How can a small protein grip a surface where oily and charged side chains lie side by side? The target, a phytochrome chromophore attachment site domain-containing protein from Cyanophyceae, poses this problem with a helix that mixes leucines and arginines, flanked by strands and loops bearing aromatic rings. The binder is a 65-residue minibinder with three helices. All structures and binding changes here are computed predictions, not experimental observations.

Target sequence: MFDRSLNRVNERLNKTLARNRLLQDVINELQQQLAVNRVVLYYFYREWKGQVIAESLSHLQYSILGSTGADDCFNGAYAQLYLEGRISQVDDIECIGYEECHLNFLRSIQVRANLVIPVIVHDRLWGLLIAHHCEPRHWTAGDRQAMLTQARRLEQAPVLAERSF

Starting binder: MIEEKIKKAKKLLKKVVKDDKEGDEEPNPNLLKLNQILQELAQDDFTDEEIKEIIKKELKEIAKE

Modelled complex:
């Protein structure tokens, strides 16, 4: 018999196993299909604080698991745009007018190309599905559709209705 | 290596247990790393039930300490 802390940890891990499998399947399929360096899920555990909770990588050097680095740059105005259906699609971050805060963060994690799709559950911004590439990369309509299809798969999954992590 | 993954999972599980707080919503970095290793085991054809048994076994060992 476990004490309360051990029971709580056991139940949390057991309960989230199916969700985490879905998250990993989605980002693994996208990383392979898009042939990019990194696909991540950035989860908002409160307004507007988020964290990278899952990643699929072409190489371990690209790992950003647990990163909260966008928190200082992210605000309610950006969140509202994603809630309204914004898709951020950038072939090369050095060629657009990003604010210095965003640009510095993206450079620090080796991003040149960026594709961001919101994941909306019960009218809340659950998180962001993000593809990163370390070199400039053209995002095709097919790439965008692949990301959208997987975002919809996440949005429709019962396991994402829970706020537990 | 499966043995290395299980060893690392055990180490992280100890940290997760130590860090555990009721009602905490902020993601625990050690929990995120543990979840990733558990999904690596899933990719090595471990079923969810086998992973649950690994977790239960290791928690029993931690309870003895």
């Amino acid at each position: 018999m476990f004490d309360r802390s051990l029971n709580r940890v056991n139940e949390r891990l057991n309960k989230t196993l199916a969700r985490n499998r879905l998250l990993q399947d989605v980002i693994n399929e996208l990383q392979q299909q898009l042939a990019v360096n990194r696909v991540v899920l950035y989860y908002f555990y409160r307004e507007w604080k988020g964290q990278v909770i899952a990643e699929s990588l072409s190489h371990l050097q690209y790992s950003i698991l647990g990163s909260t680095g966008a928190d200082d740059c992210f605000n309610g105005a950006y969140a509202q745009l994603y809630l309204e259906g914004r898709i951020s699609q950038v072939d090369d971050i050095e060629c657009i007018g990003y604010e210095e805060c965003h640009l510095n963060f993206l450079r620090s994690i080796q991003v040149r190309a960026n594709l961001v799709i919101p994941v909306i559950v019960h009218d809340r911004l659950w998180g962001l599905l993000i593809a990163h590439h370390c070199e400039p990369r053209h995002w095709t309509a097919g790439d965008r559709q692949a990301m959208l299809t997987q975002a919809r798969r996440l949005e429709q999954a019962p396991v994402l209705a829970e706020r537990s992590f | 290596m499966i043995e290395e993954k299980i060893k690392k999972a055990k180490k992280l599980l100890k940290k997760v247990v130590k860090d555990d707080k009721e009602g905490d919503e902020e993601p625990n970095p050690n929990l995120l790393k543990l979840n990733q290793i558990l999904q690596e085991l899933a990719q090595d054809d471990f079923t969810d039930e086998e992973i649950k048994e690994i977790i239960k076994k290791e928690l029993k060992e931690i309870a003895k300490e």

Each mutant is made from, and compared with, the current lead, initially the starting binder. Substitutions are always in the binder.

## Mutant 1: D20N+E25P

Asp20, in the binder's first helix, hydrogen-bonds to target Ser5, pairs with Arg8 and rests on Val9. Glu25, in the following loop, grazes target Tyr45. Is a colleague right to expect weaker binding from D20N+E25P?

Result: Yes, predicted binding is weaker. Asn20 keeps the Ser5 and Val9 contacts but loses the salt bridge, and Pro25 makes no lasting contact. Losing the charge may matter, though the proline could also contribute.

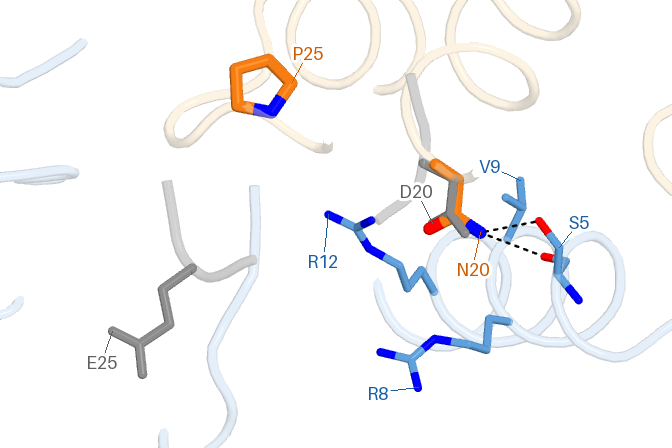
D20N beside target Ser5, Arg8, Val9 and Arg12, with the old binder laid onto the new pose, the old side chain gray, the new one orange and target residues blue. Each close-up shows one of several predicted models, with close polar atoms joined by dashes; the discussion ignores those that don't recur across predictions.

## Mutant 2: I55S

Ile55, in the binder's third helix, lies against target Leu13. Is I55S predicted to gain or lose affinity?

Result: It loses a great deal in the model. Ser55 hardly reaches Leu13, and a small polar group is probably a poor cover for that oily surface.

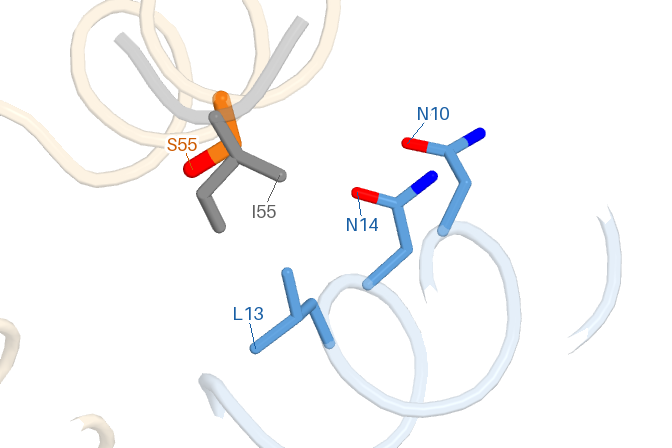
I55S with target Asn10, Leu13 and Asn14.

## Mutant 3: K21R+K33R+F46A

Binder Lys21 (first helix), Lys33 (second helix) and Phe46 (a loop) only brush target Arg8, Leu65 and Arg21, respectively. What is the predicted effect of K21R+K33R+F46A on binding?

Result: Decline, and a steep one. The binder's new Arg21 pairs with target Asp3, Arg33 has no stable contact, and the Ala46 backbone hydrogen-bonds to target Arg21. Binder Leu32 leaves target Ile53 and Leu65. Removing Phe46 might unsettle the binder's fold, but no substitution is isolated.

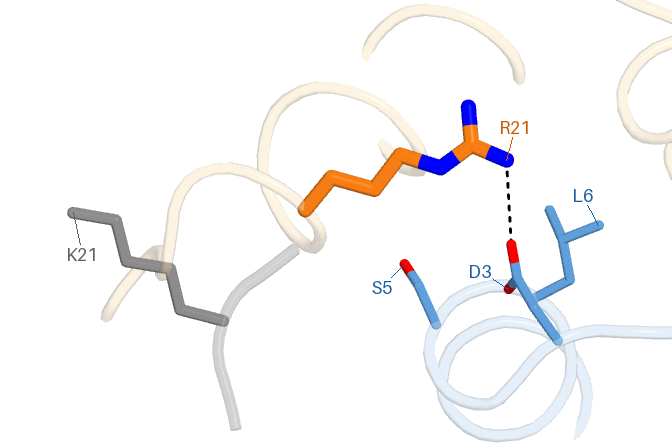
K21R with target Asp3, Ser5 and Leu6, the old binder laid onto the new pose.

## Mutant 4: P29E

The binder's loop residue Pro29 has no persistent target contact. Should we expect P29E to bind more poorly?

Result: No, predicted binding is comparable, and the lead stays. Glu29 also stays clear of the target. The pose shifts, gaining contacts at target Ser5 and Arg8 and losing some along the strands, perhaps an even trade.

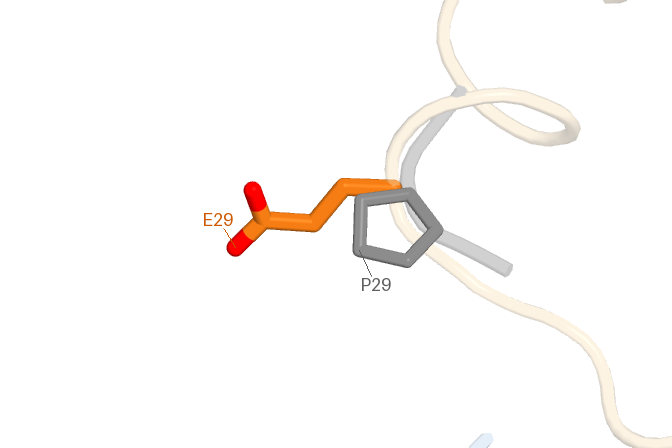
P29E, the old binder laid onto the new pose, with no target residue near enough to draw.

## Mutant 5: L13H+P27Y

Binder Leu13, in the first helix, lightly touches target Val9 and Leu13. Pro27, in the loop, nestles against target Tyr45, Gln51 and Phe165. Does L13H+P27Y raise or lower predicted affinity?

Result: It lowers it sharply, and the model finds no reliable placement for the binder. A polar histidine near oily residues or a bulky ring in the loop could be responsible.

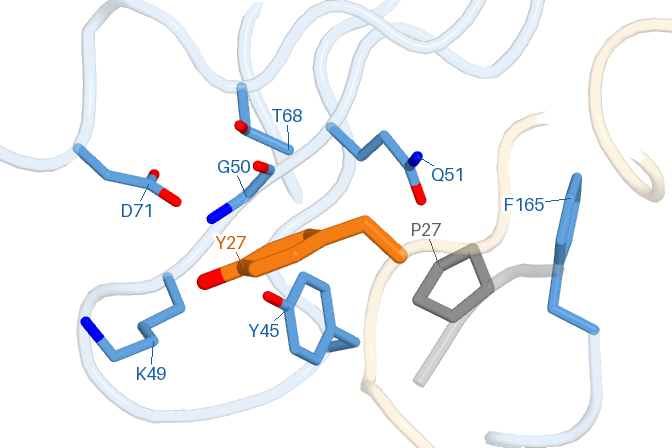
P27Y laid onto the earlier design's pose, near target Tyr45, Gln51 and Phe165.

## Mutant 6: K33I

Binder Lys33 just reaches target Leu65. What verdict describes the predicted binding consequence of K33I?

Result: None. Ile33 is equally marginal, so a hydrophobic side chain seems to have little to bury here. It is not kept.

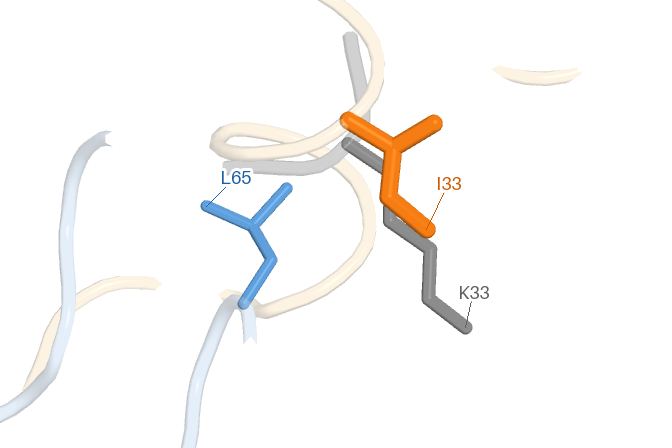
K33I with target Leu65.

## Mutant 7: D20E+Q43R

Binder Asp20 engages target Ser5, Arg8 and Val9, while Gln43, in the second helix, skims target Asn28. Would a colleague be right that D20E+Q43R weakens predicted binding?

Result: No, it strengthens it, and this mutant becomes the current lead. Glu20 lies along Ser5, Arg8 and Val9 and forms salt bridges with both Arg8 and Arg12, while Arg43 only grazes target Glu55. The pose shifts, and binder Asp24 also pairs with Arg12. Glutamate's longer reach is a plausible cause, although it is not tested alone.

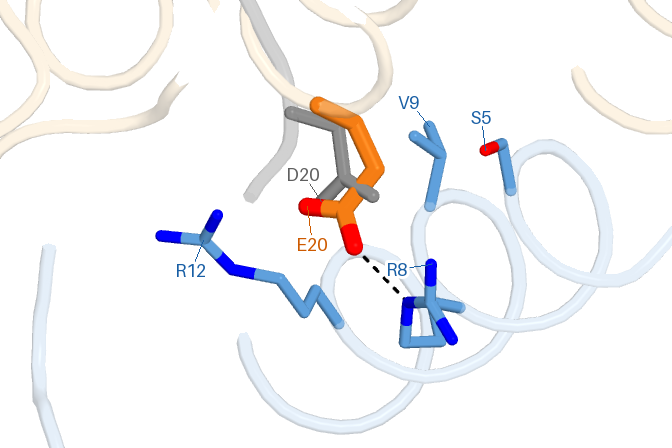
D20E with target Ser5, Arg8, Val9 and Arg12, the old binder laid onto the new pose.

## Mutant 8: L32N+K52N+L59I

Leu32, in the binder's second helix, now rests on target Phe165. In the third helix, Lys52 meets target Asn14 and Leu17, and Leu59 meets Phe2 and Asn10. Does L32N+K52N+L59I gain or lose predicted affinity?

Result: It loses heavily, and no dependable pose emerges. Two asparagines replace side chains that covered hydrophobic target residues, a likely cost, but the blame cannot be divided.

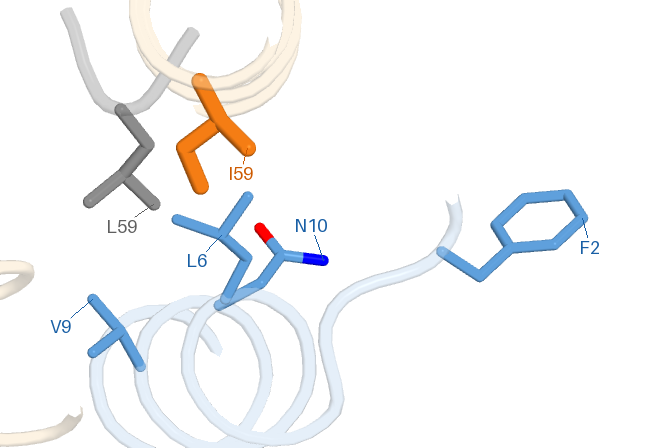
L59I with target Phe2, Leu6, Val9 and Asn10.

## Mutant 9: L31F

Leu31, in the binder's second helix, contacts target Phe165. What change in binding is computed for L31F?

Result: None. Phe31 additionally reaches target Arg12, Leu13 and Thr16, while binder Leu38 loses target Leu17. The ring apparently fits without net benefit, and the lead is unchanged.

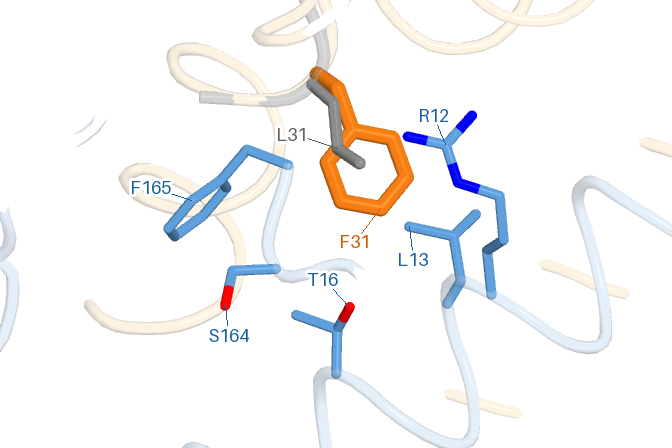
L31F with target Arg12, Leu13, Thr16 and Phe165.

## Mutant 10: E25K+L32I+K56R

The backbone of binder Glu25 hydrogen-bonds to target Arg163, Leu32 contacts target Phe165, and Lys56, in the third helix, lies on target Phe2. Is E25K+L32I+K56R expected to bind less well?

Result: No, the prediction is about level, so the lead stands. All these contacts survive, and Ile32 adds target Tyr45. A backbone bond can tolerate a charge reversal, and the other substitutions are conservative, which may explain this.

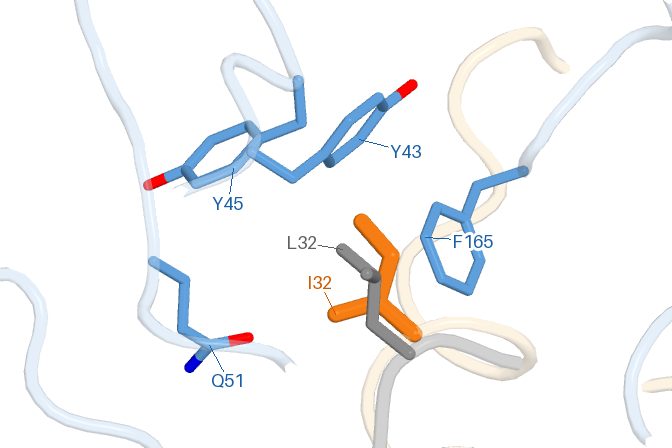
L32I with target Tyr43, Tyr45, Gln51 and Phe165.

## Mutant 11: V17L+Q36R

Val17, in the binder's first helix, sits against target Leu6 and Val9. Gln36, in the second, touches target Leu65. Does predicted affinity rise or fall with V17L+Q36R?

Result: It falls a long way. Both positions keep their partners, and Arg36 adds a salt bridge to target Glu55. However, the pose shifts, and binder Glu20 and Lys21 leave target Ser5 while Asp24 releases Arg12. Either larger side chain might be displacing the binder.

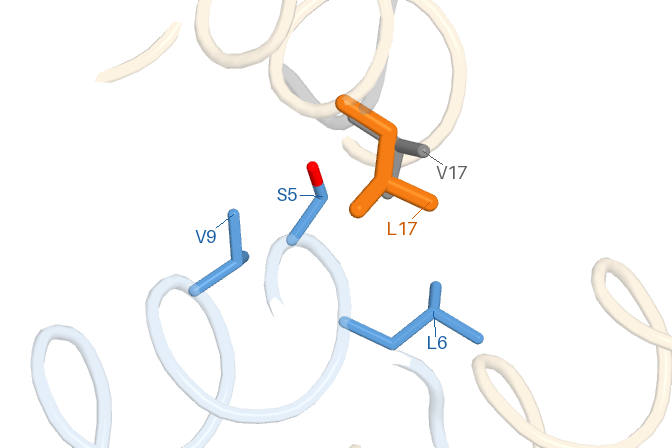
V17L with target Ser5, Leu6 and Val9, the old binder laid onto the new pose.

## Mutant 12: A63L

Ala63, near the end of the binder's third helix, is at the edge of contact with target Leu6. Which word sums up the predicted effect of A63L?

Result: Decline, by a wide margin. Leu63 does settle against Leu6, but binder Lys21, Asp24 and Glu26 lose contacts with target Ser5, Arg12 and Arg163. The added bulk may act as a wedge, disturbing distant parts of the interface.

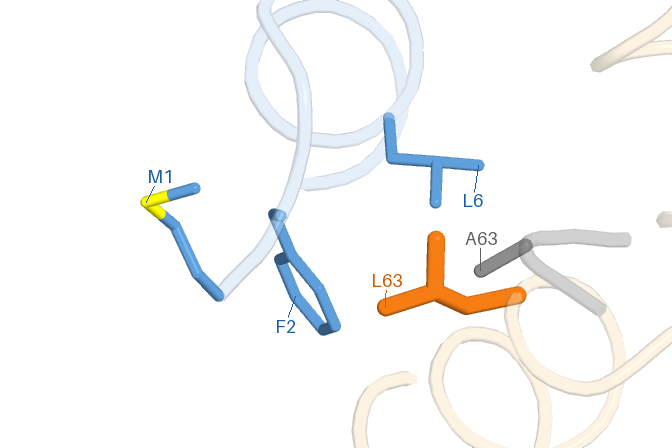
A63L with target Met1, Phe2 and Leu6.

## Mutant 13: K21H+D24Y+Q39M

Binder Lys21 rests on target Ser5, and Asp24, in the loop, pairs with target Arg12 and Arg163. Gln39, in the second helix, touches target Asn20 and hydrogen-bonds to the Ile53 backbone. Is a colleague's forecast of poorer binding for K21H+D24Y+Q39M borne out?

Result: Yes, modelled binding is far weaker. His21 scarcely meets Ser5, Tyr24 offers a hydrogen bond to Arg12 in place of the salt bridges, and Met39 touches target Asn20 and Ala54 but lacks the hydrogen bond. These polar losses probably add up.

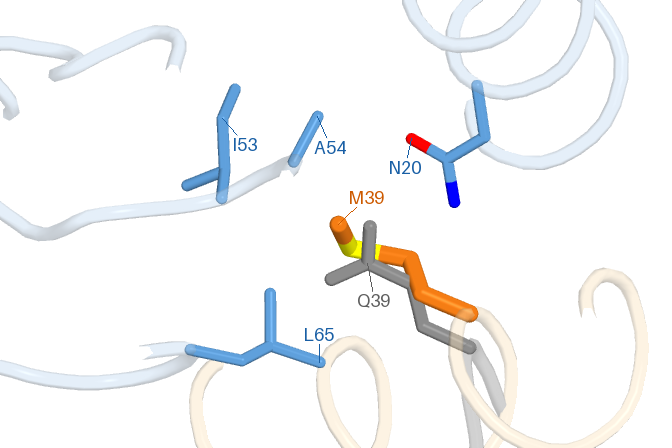
Q39M with target Asn20, Ile53, Ala54 and Leu65.

## Mutant 14: L32G

Binder Leu32 leans on target Phe165. Is L32G computed to gain or lose affinity?

Result: The computed loss is large. Gly32 holds no contact, and the binder's neighboring loop loses interactions with target Tyr45, Arg163 and Phe165. Alongside the asparagine and isoleucine mutants, this suggests that position 32 needs hydrophobic bulk, though glycine may also loosen the helix.

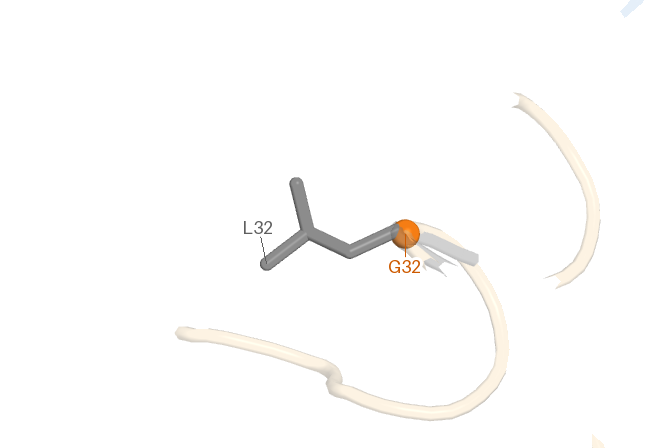
L32G, the old binder laid onto the new pose, with no target residue within drawing range.

## Mutant 15: D24W+L59Y

Binder Asp24 forms salt bridges with target Arg12 and Arg163, and Leu59 lies against target Phe2 and Asn10. What is predicted for binding with D24W+L59Y?

Result: Decline, a severe one. Trp24 rests on Arg12 with no charge to pair, and Tyr59 contacts target Leu6 and Val9 instead of leucine's partners. Either the missing charge or the altered packing could account for it.

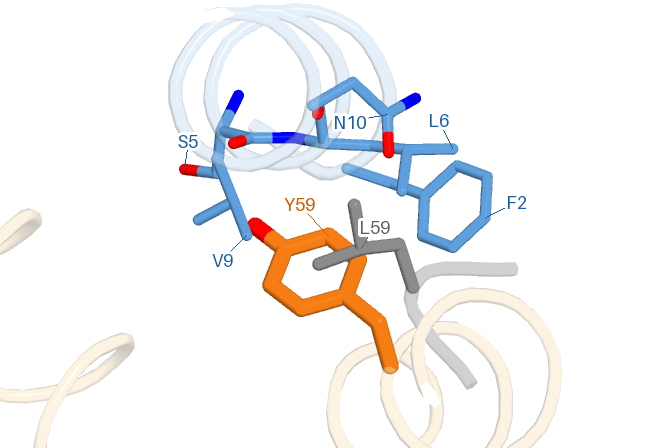
L59Y with target Phe2, Leu6, Val9 and Asn10.

## Mutant 16: N28I

Asn28, in the binder's loop, makes a backbone-to-backbone hydrogen bond with target Phe165. Would you agree that N28I should bind more poorly?

Result: No, it is predicted to bind more strongly and becomes the current lead. Ile28 and Pro29 now lie against target Tyr45, and binder Leu31 reaches target Leu13. This hydrophobic packing appears to outweigh the loss of the backbone bond and of the salt bridge from binder Asp24 to target Arg12.

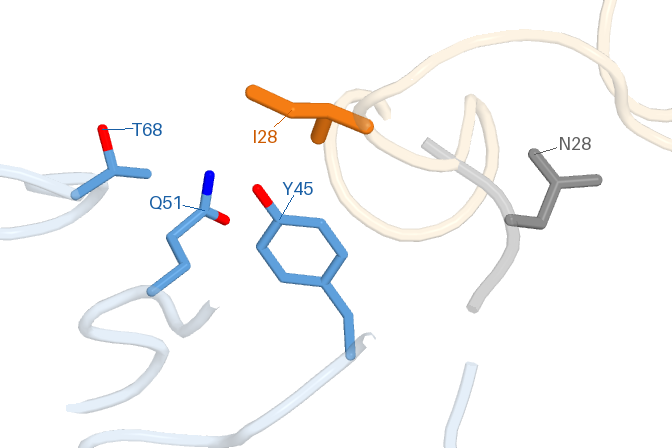
N28I with target Tyr45, Gln51 and Thr68, the old binder laid onto the new pose.

## Mutant 17: K14R+K21R+K56L

Lys14, in the binder's first helix, has no regular target partner. Lys21 touches target Ser5, and Lys56 touches target Phe2. Does K14R+K21R+K56L gain or lose predicted affinity?

Result: It gains in the model and is carried forward. Arg14 remains unengaged, binder Arg21 adds a salt bridge to target Asp3, and Leu56 covers target Phe2, now joined by Ala63. Leucine plausibly suits that ring better than lysine does. K21R made the same bridge in mutant 3, which fared poorly, so the bridge alone guarantees nothing.

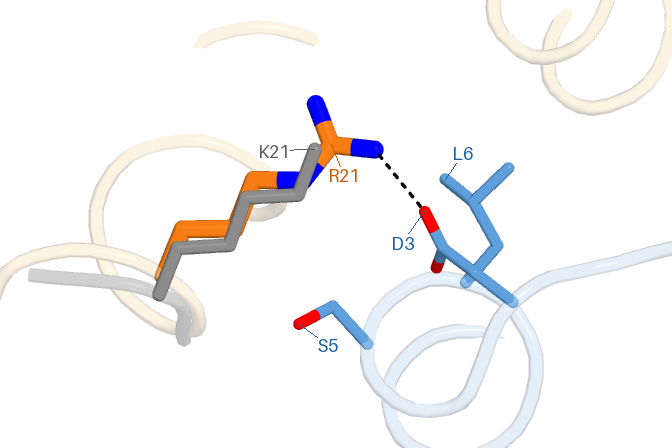
K21R with target Asp3, Ser5 and Leu6.

## Which design leads overall?

Mutant 17 does, carrying K14R+D20E+K21R+N28I+Q43R+K56L. Its modelled interface is confident, and its predicted binding is far better than the starting binder's.

Its sequence: MIEEKIKKAKKLLRKVVKDEREGDEEPIPNLLKLNQILQELARDDFTDEEIKEIILKELKEIAKE

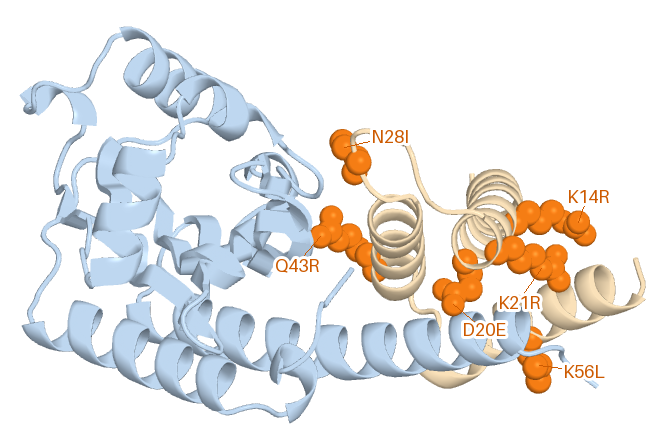
The whole final complex, with the target pale blue, the binder pale orange and side chains that differ from the start as orange spheres.

## What does this target want from a binder?

The predictions favor hydrophobic cover along the target's helix and the residues just before it: binder Val16 and Val17 around Leu6 and Val9, Ile55 on Leu13, and Leu56 and Leu59 on Phe2. A second patch, target Tyr45 and Phe165, suits isoleucine at binder position 28 and leucine or isoleucine at 32. Single substitutions give the clearest support at positions 28, 32 and 55.

Around these patches, the predictions favor complementary polar groups, though the evidence comes from combined substitutions. Binder Glu20 spans target Arg8 and Arg12, binder Arg21 meets target Asp3, and Gln39 hydrogen-bonds to the target's Ile53 backbone. In the final model, binder Arg43 and Asp48 also pair with target Glu55 and Arg21.

Binder positions 29, 31 and 33 tolerate the substitutions tried. The predictions argue against stripping hydrophobic bulk from 32 or 55, enlarging Ala63 and, less certainly, neutralizing position 20 or putting aromatic rings at 24. A new contact seems worthwhile only when it outweighs what it disturbs elsewhere.